Q: What surface does this minibinder cover on its target, a DUF306 domain-containing protein from Mangrovimonas?

The target sequence is MRSIYTILFILSIFITGCNASKKENTMSYESHESEMKNTNSLEGTWEANYIMGGPKDFSDIYPHGAPKITFDLEKETTAGQTGCNNFSGPIKIDGNSIQFNEAMAVTRKMCPDMTGEKLFLDTLKKINKFSISEEGHTLNLIIGDIAAMKLHKL

The starting binder is DDDDDYDLPILERDGDDSATVRIIEPDGEEIVVEFMLDIDDLRVERGDDYSIIYVRFEGSDRWFRVRVYRVGDDYDVDLVQ

Here is the predicted structure of the unmutated complex.
Amino acid sequence: MRSIYTILFILSIFITGCNASKKENTMSYESHESEMKNTNSLEGTWEANYIMGGPKDFSDIYPHGAPKITFDLEKETTAGQTGCNNFSGPIKIDGNSIQFNEAMAVTRKMCPDMTGEKLFLDTLKKINKFSISEEGHTLNLIIGDIAAMKLHKL
Amino acid sequence: DDDDDYDLPILERDGDDSATVRIIEPDGEEIVVEFMLDIDDLRVERGDDYSIIYVRFEGSDRWFRVRVYRVGDDYDVDLVQ
């Protein structure tokens, strides 16, 4: 008579164990796939064509070419050109969150107009999100809820 | 080696938000790098093909390594992990 009581107790445990295992693995997989594809789309080189607060004719402050950003997601670094100088720095990416604002190094050659470099670097330090649109051809760098810089894929 | 500096780097500050490091190479050429945070401490190690700037930013205990090297008539930088 005591053995029947023990068997009924064991049946309740089976249901709980299955649910916990399935939930964790399923959610992790789907989230990871979406984030990996978004992050992989970021890899490569992008050229800026819009910065908030810049002139209507964007090229007016970049006579030697617009800024470019290269992402190396394996090294978690970014590098590129400010429109005048070269730069490199760490990046932190988590989903669609991105941070540029530490340890950025910039070469210091003189250009006749430094306005474009200042606008680019000042904007880049404030970026906290990104999105990719137009079938992977447009990178939007975002401050809060505002697209502050737009770049096209090279 | 303790790749000691041949010449002391020149540190220039622009307010509290950035610092400029000037390095005179053994051949007399100057390498100038700006950091977008103020520098608490720095060291430069020179090599044949590139130099390493070790920097610690104000308010941090972490050191960063930045490689600086010539490319033609220009120079480039990259963060070394």

A: It covers mainly the target's strands at Asn86 to Pro90 and Ala103 to Thr107, along with the loop at Arg108 and Lys109 and helical Lys125. Binder strands 3 and 7 form backbone hydrogen bonds with this surface, while hydrophobic side chains gather over target Ala103 and Ala105. All structures and binding effects here are model predictions, so experiments might show otherwise.

Q: What happens with p.Val33Ser + p.Phe35Lys + p.Phe57Tyr + p.Leu79Phe?

A: Predicted affinity is far lower, and the starting design remains the parent sequence. Binder Val33 and Phe35 originally cover target Ala105, Phe57 meets Ala103, and Leu79 lies over Gly89 and Pro90. The variant cannot be placed reliably. Polar groups over Ala105 may be costly, but no substitution is isolated.

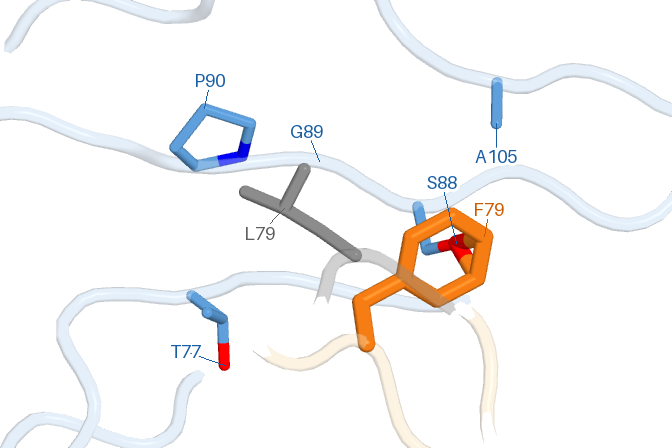
The p.Leu79Phe site near target Ser88, Gly89 and Pro90, with the old side chain gray, the new one orange and target residues blue. These views use one predicted model apiece and draw its polar contacts as dashes; the text goes by what most predictions agree on, which may be fewer bonds.

Q: And p.Leu79Tyr?

A: It is predicted to improve binding and is carried forward. At the end of binder strand 7, tyrosine keeps leucine's backbone bond to target Ser88 and its contacts with Gly89 and Pro90. It also rests against Ser88 and Ala103 and hydrogen-bonds to the Ala103 backbone. A broad ring with a polar tip seems to suit this patch, despite some contacts lost elsewhere.

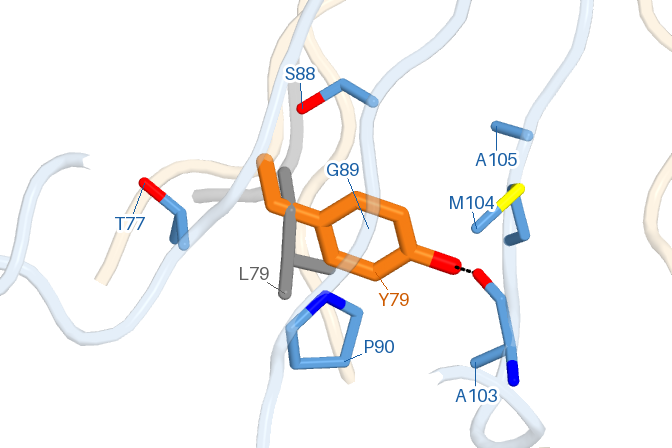
Substitution p.Leu79Tyr beside target Ser88, Gly89, Pro90 and Ala103.

Q: What does p.Val32Asp do in strand 3?

A: Predicted affinity is about the same, so the parent sequence stays. Like valine, aspartate touches target Arg108 and pairs with its backbone, and the negative charge yields no salt bridge. Binder Thr20 gains a hydrogen bond to Arg108, while Val33 leaves target Ala105.

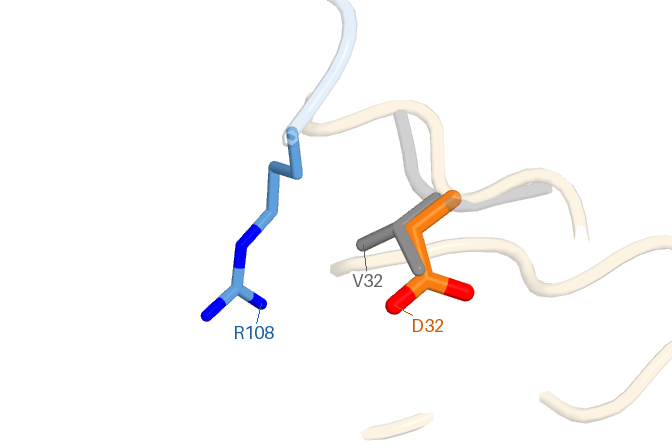
Substitution p.Val32Asp beside target Arg108.

Q: How about p.Tyr75Gln in strand 7?

A: Modelled binding is essentially unchanged, and tyrosine stays. Glutamine preserves the backbone bond to target Asn86 and adds contact with Thr107, while binder Asp74 loses touch with target Lys109. A main-chain bond needs no ring, which may explain the tolerance.

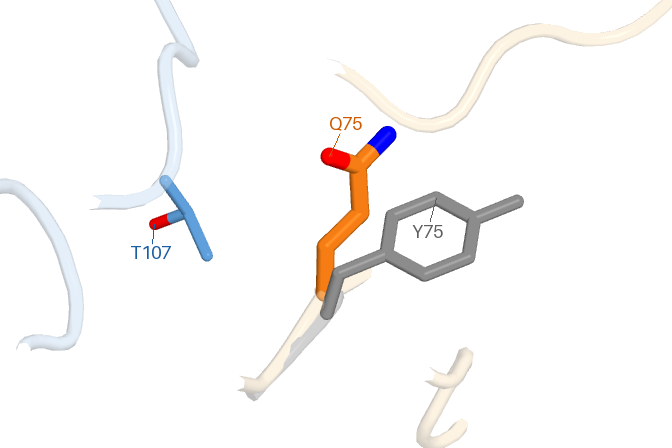
Substitution p.Tyr75Gln beside target Thr107.

Q: What about p.Val32Gln?

A: It makes no real difference to predicted affinity and is not kept. The backbone pairing and contact with target Arg108 persist. Binder Thr20 bonds to Arg108 and Met36 reaches target Lys125, without evident benefit.

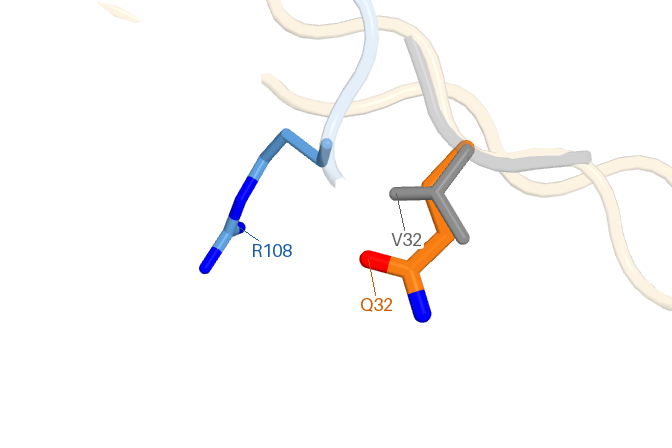
Substitution p.Val32Gln next to target Arg108.

Q: What comes of p.Leu37Met + p.Tyr75Phe?

A: Predicted binding holds level, so neither is adopted. In the loop after strand 3, methionine keeps leucine's contact with target Glu102 but loses Ala103. Phe75 retains the backbone bond to target Asn86, suggesting that the tyrosine hydroxyl adds little here.

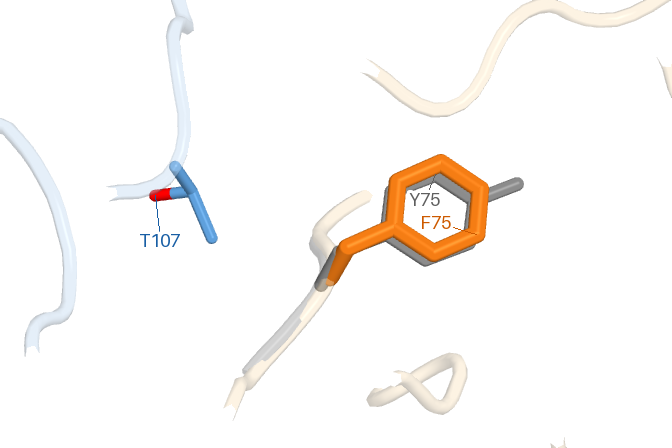
The p.Tyr75Phe site beside target Thr107.

Q: And p.Phe35Leu + p.Met36Val?

A: The pair is predicted to impair binding severely and is discarded. In the parent sequence, Phe35 covers target Ala105, while Met36 pairs with the Met104 backbone and touches Met104 and Val106. No dependable arrangement emerges for the variant. Smaller side chains may underfill the interface, though either substitution could be responsible.

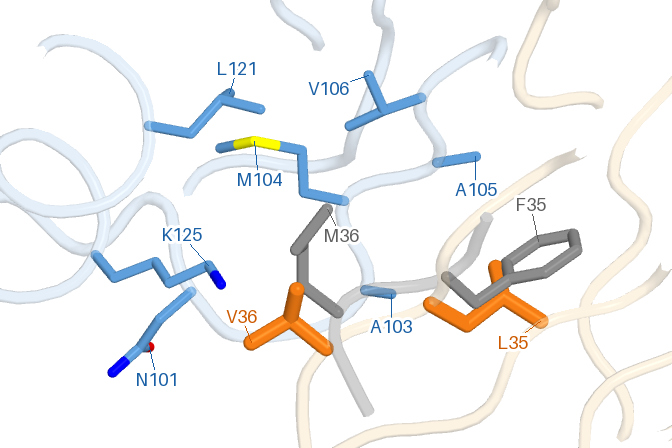
Substitutions p.Phe35Leu and p.Met36Val near target Met104, Ala105 and Val106.

Q: What follows from p.Phe35His + p.Val77Phe?

A: Predicted affinity is much lower, and both are dropped. Binder Val77 normally nestles among target Phe87, Ala105 and Thr107, with Phe35 also on Ala105. The variant's position on the target is uncertain. Phenylalanine might crowd the valine's space, or histidine might be too polar for this patch.

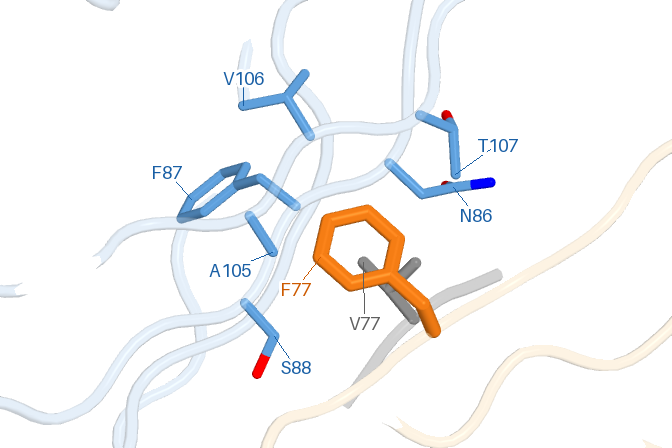
Substitution p.Val77Phe near target Phe87, Ala105 and Thr107, with the variant laid onto the earlier design's pose.

Q: What about p.Asp17Ser + p.Tyr79Leu?

A: This is predicted to impair binding, so the parent sequence stands. Binder loop position 17 has no stable target contact either way. Leu79 keeps the backbone bond to target Ser88 but loses tyrosine's side-chain contacts with Ser88 and Ala103, including the hydrogen bond. That is the likelier cause, given the earlier single substitution at 79.

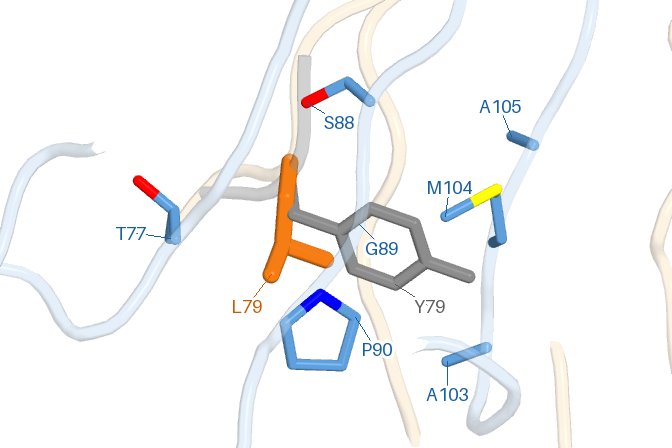
The p.Tyr79Leu site beside target Ser88, Pro90 and Ala103.

Q: How does p.Val32Pro + p.Glu34Gln fare?

A: Predicted affinity is higher, and this becomes the parent sequence. Proline still touches target Arg108 but loses the backbone bond. Gln34 keeps its pairing with target Val106 and its contact with Arg108, while giving up glutamate's salt bridge. Binder Thr20 bonds to Arg108, but it also does so in the neutral variants at 32. The contacts do not explain the gain, and neither substitution can be credited alone.

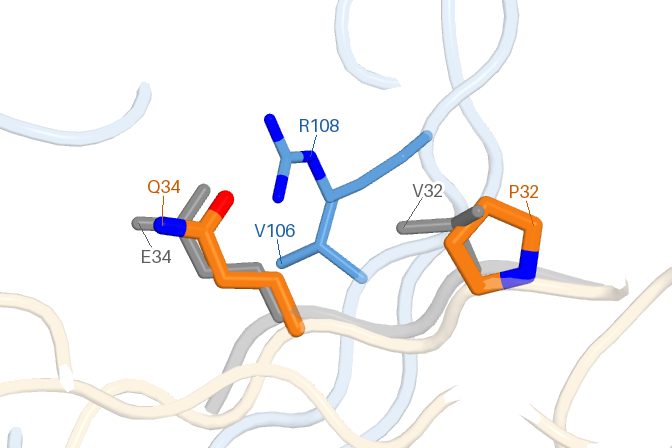
Substitutions p.Val32Pro and p.Glu34Gln beside target Val106 and Arg108.

Q: And p.Thr20Trp + p.Asp76Ser?

A: Together they are predicted to impair binding and are not kept. In strand 2, tryptophan touches target Arg108 but loses threonine's hydrogen bond, while Ser76 meets target Asn86 as aspartate does. Binder Gln34 gains a bond to Arg108, but Tyr75 loses its hold on target Thr107 and the Arg108 backbone. The bulky indole may disturb this corner, although serine could contribute too.

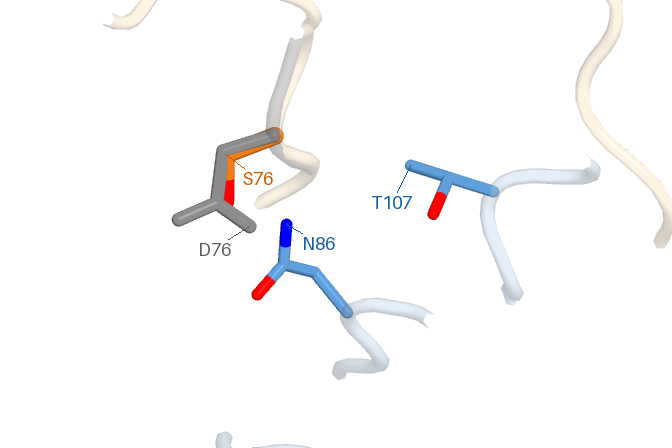
The p.Asp76Ser site beside target Asn86 and Thr107.

Q: What happens with p.Met36Phe + p.Asp76Asn + p.Asp78Glu + p.Val80Leu?

A: The set is predicted to improve binding, and all four are carried forward. Phe36 keeps methionine's interactions with target Met104 and Val106 and extends to Asn101, Leu121 and Lys125. Asn76 still meets target Asn86, position 78 still only grazes Ser88, and 80 has no lasting contact. Binder Tyr79 gains target Thr77 but loses its bond to Ala103. The ring at 36 filling a largely hydrophobic patch is a plausible explanation, though it is not isolated.

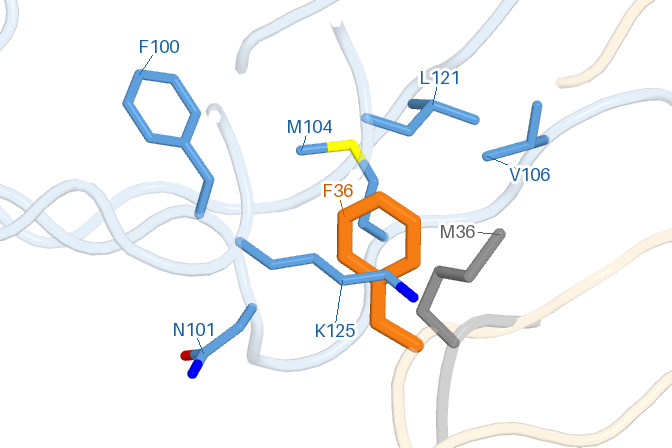
The p.Met36Phe site among target Asn101, Met104, Val106, Leu121 and Lys125.

Q: What does p.Phe57Tyr do by itself?

A: Predicted affinity is lower, so it is set aside. This binder loop residue still touches target Ala103 and adds a hydrogen bond to its backbone, while binder Leu37 loses target Glu102. The new bond may not repay the cost of fitting a larger ring system into this spot.

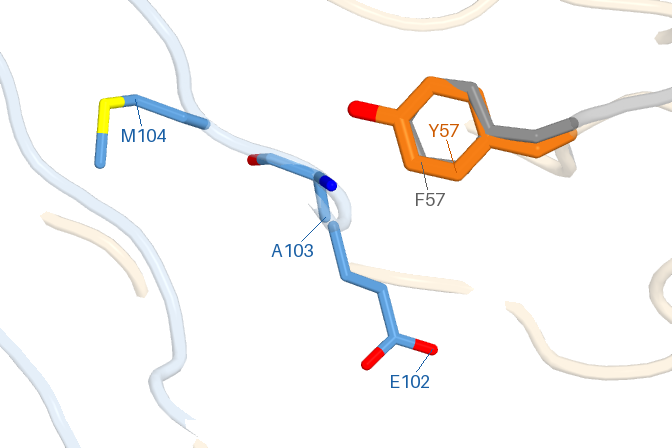
Substitution p.Phe57Tyr beside target Glu102, Ala103 and Met104.

Q: And the reversion p.Asn76Asp?

A: Computed affinity hardly moves, and asparagine stays. Aspartate keeps the contact with target Asn86 and adds a hydrogen bond to it. This suggests that position 76 contributes little to the earlier joint gain.

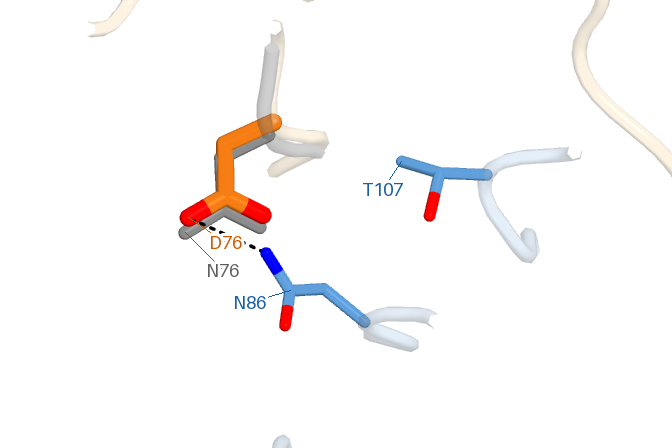
Substitution p.Asn76Asp beside target Asn86 and Thr107.

Q: What about p.Leu37Val + p.Phe57Val + p.Tyr75Phe + p.Tyr79Gln?

A: This variant is predicted to impair binding and is dropped. Val37 trades target Asn101 and Glu102 for Ala103, which Val57 only brushes. Phe75 exchanges contact with target Thr107 and a bond to the Arg108 backbone for a backbone bond to Asn86. Gln79 keeps tyrosine's partners, but binder Val77 leaves target Ala105. Thinner hydrophobic coverage may be responsible, with no single substitution to blame.

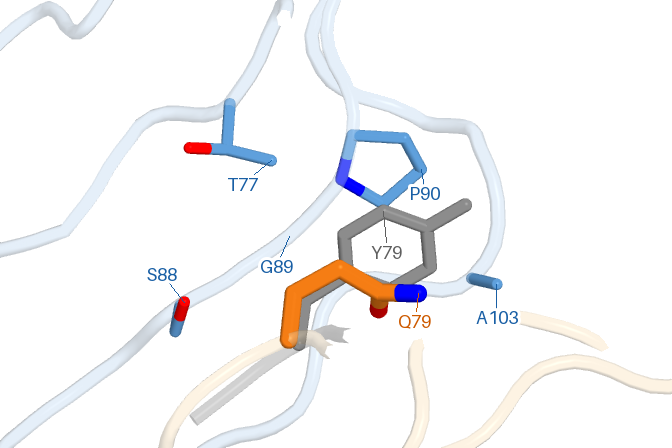
The p.Tyr79Gln site beside target Thr77, Ser88, Gly89 and Pro90.

Q: How does p.Phe57Asn turn out?

A: Predicted affinity is higher, making this the parent sequence. Asparagine gives up phenylalanine's contact with target Ala103 and makes no stable one of its own. However, binder Phe36 gains a backbone bond to Ala103, and Leu37 shifts onto it from Glu102. Removing the ring may let the strands pair more closely, consistent with tyrosine's predicted penalty. Valine is also small, but its companion substitutions obscure its effect.

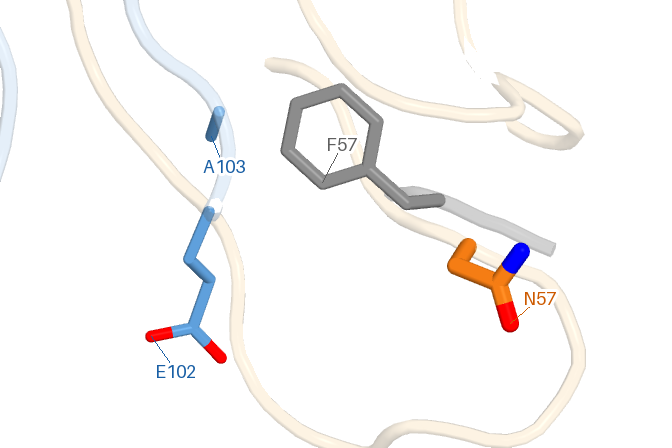
Substitution p.Phe57Asn near target Glu102 and Ala103.

Q: And p.Phe64Arg in strand 6?

A: It is predicted to impair binding, so phenylalanine remains. Arginine forms a salt bridge with target Glu102 and still touches Ala103, but loses Pro90. Binder Val77 also leaves target Ala105, and Tyr75 changes partners. An exposed charge pair seems a poor substitute for the ring's hydrophobic contact.

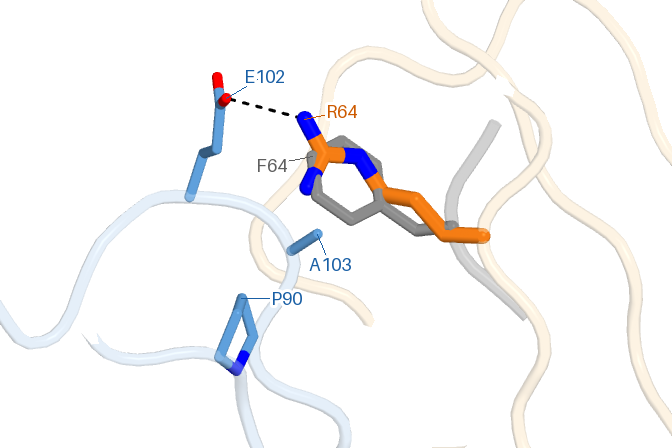
Substitution p.Phe64Arg beside target Pro90, Glu102 and Ala103.

Q: What does p.Gly47Phe change?

A: Predicted binding stays about the same, and glycine is retained. Neither residue at this binder loop position engages the target consistently, so the ring presumably has nothing there to cover.

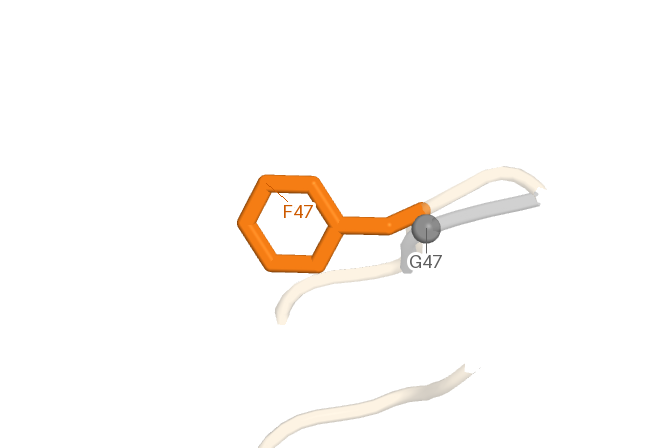
Substitution p.Gly47Phe, with no target residue close enough to be drawn.

Q: And p.Phe36Met + p.Tyr79Leu?

A: Predicted affinity is lower, and both reversions are rejected. Met36 holds on to target Met104 but loses Val106, Leu121, Lys125 and the backbone bond to Ala103. Leu79 keeps tyrosine's partners, and binder Asp17 gains a salt bridge with target Lys125. The lost contacts point toward position 36, but leucine at 79 also fares worse in earlier predictions, so both may matter.

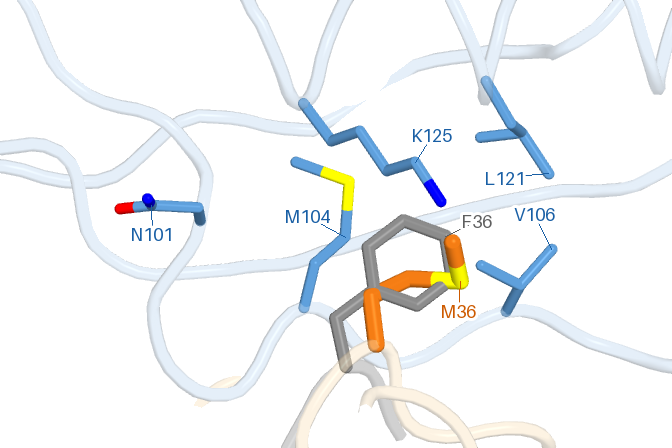
The p.Phe36Met site near target Met104, Val106, Leu121 and Lys125.

Q: Which design is best overall?

A: It carries p.Val32Pro + p.Glu34Gln + p.Met36Phe + p.Phe57Asn + p.Asp76Asn + p.Asp78Glu + p.Leu79Tyr + p.Val80Leu. Its predicted affinity is far higher than the starting design's, and its interface is modelled with confidence.

Its sequence is DDDDDYDLPILERDGDDSATVRIIEPDGEEIPVQFFLDIDDLRVERGDDYSIIYVRNEGSDRWFRVRVYRVGDDYNVEYLQ

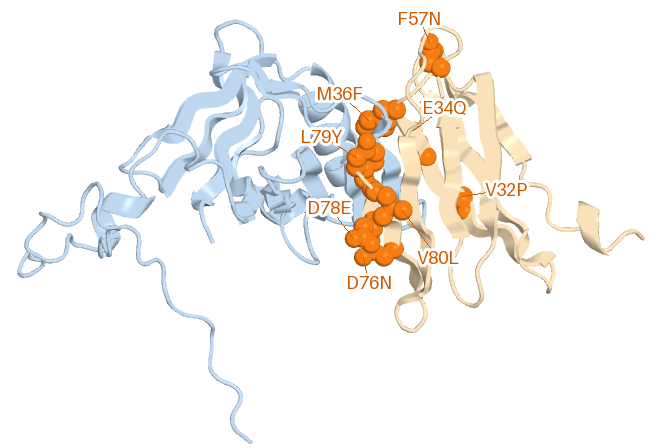
The final complex, with the target pale blue, the binder pale orange and side chains that differ from the start as orange spheres.

Q: What does this target want from a binder?

A: The predictions favor backbone pairing from binder positions 34 and 36 to target Ala103, Met104 and Val106, and from 79 to Ser88. Around that, they favor hydrophobic cover, with Phe35 and Val77 over target Ala105, Phe64 over Pro90 and Ala103, and probably Phe36 reaching toward Leu121 and Lys125. Single substitutions support tyrosine over leucine at 79 and small, polar asparagine over an aromatic ring at 57. Pro32 and Gln34 are favored as a pair beside target Arg108, while positions 32, 75 and 76 tolerate some variety.

The predictions argue against arginine at 64 and tyrosine at 57, despite the salt bridge or hydrogen bond each adds. Replacing Phe35 or enlarging residue 20 or 77 also looks risky, although that evidence comes only from combined substitutions.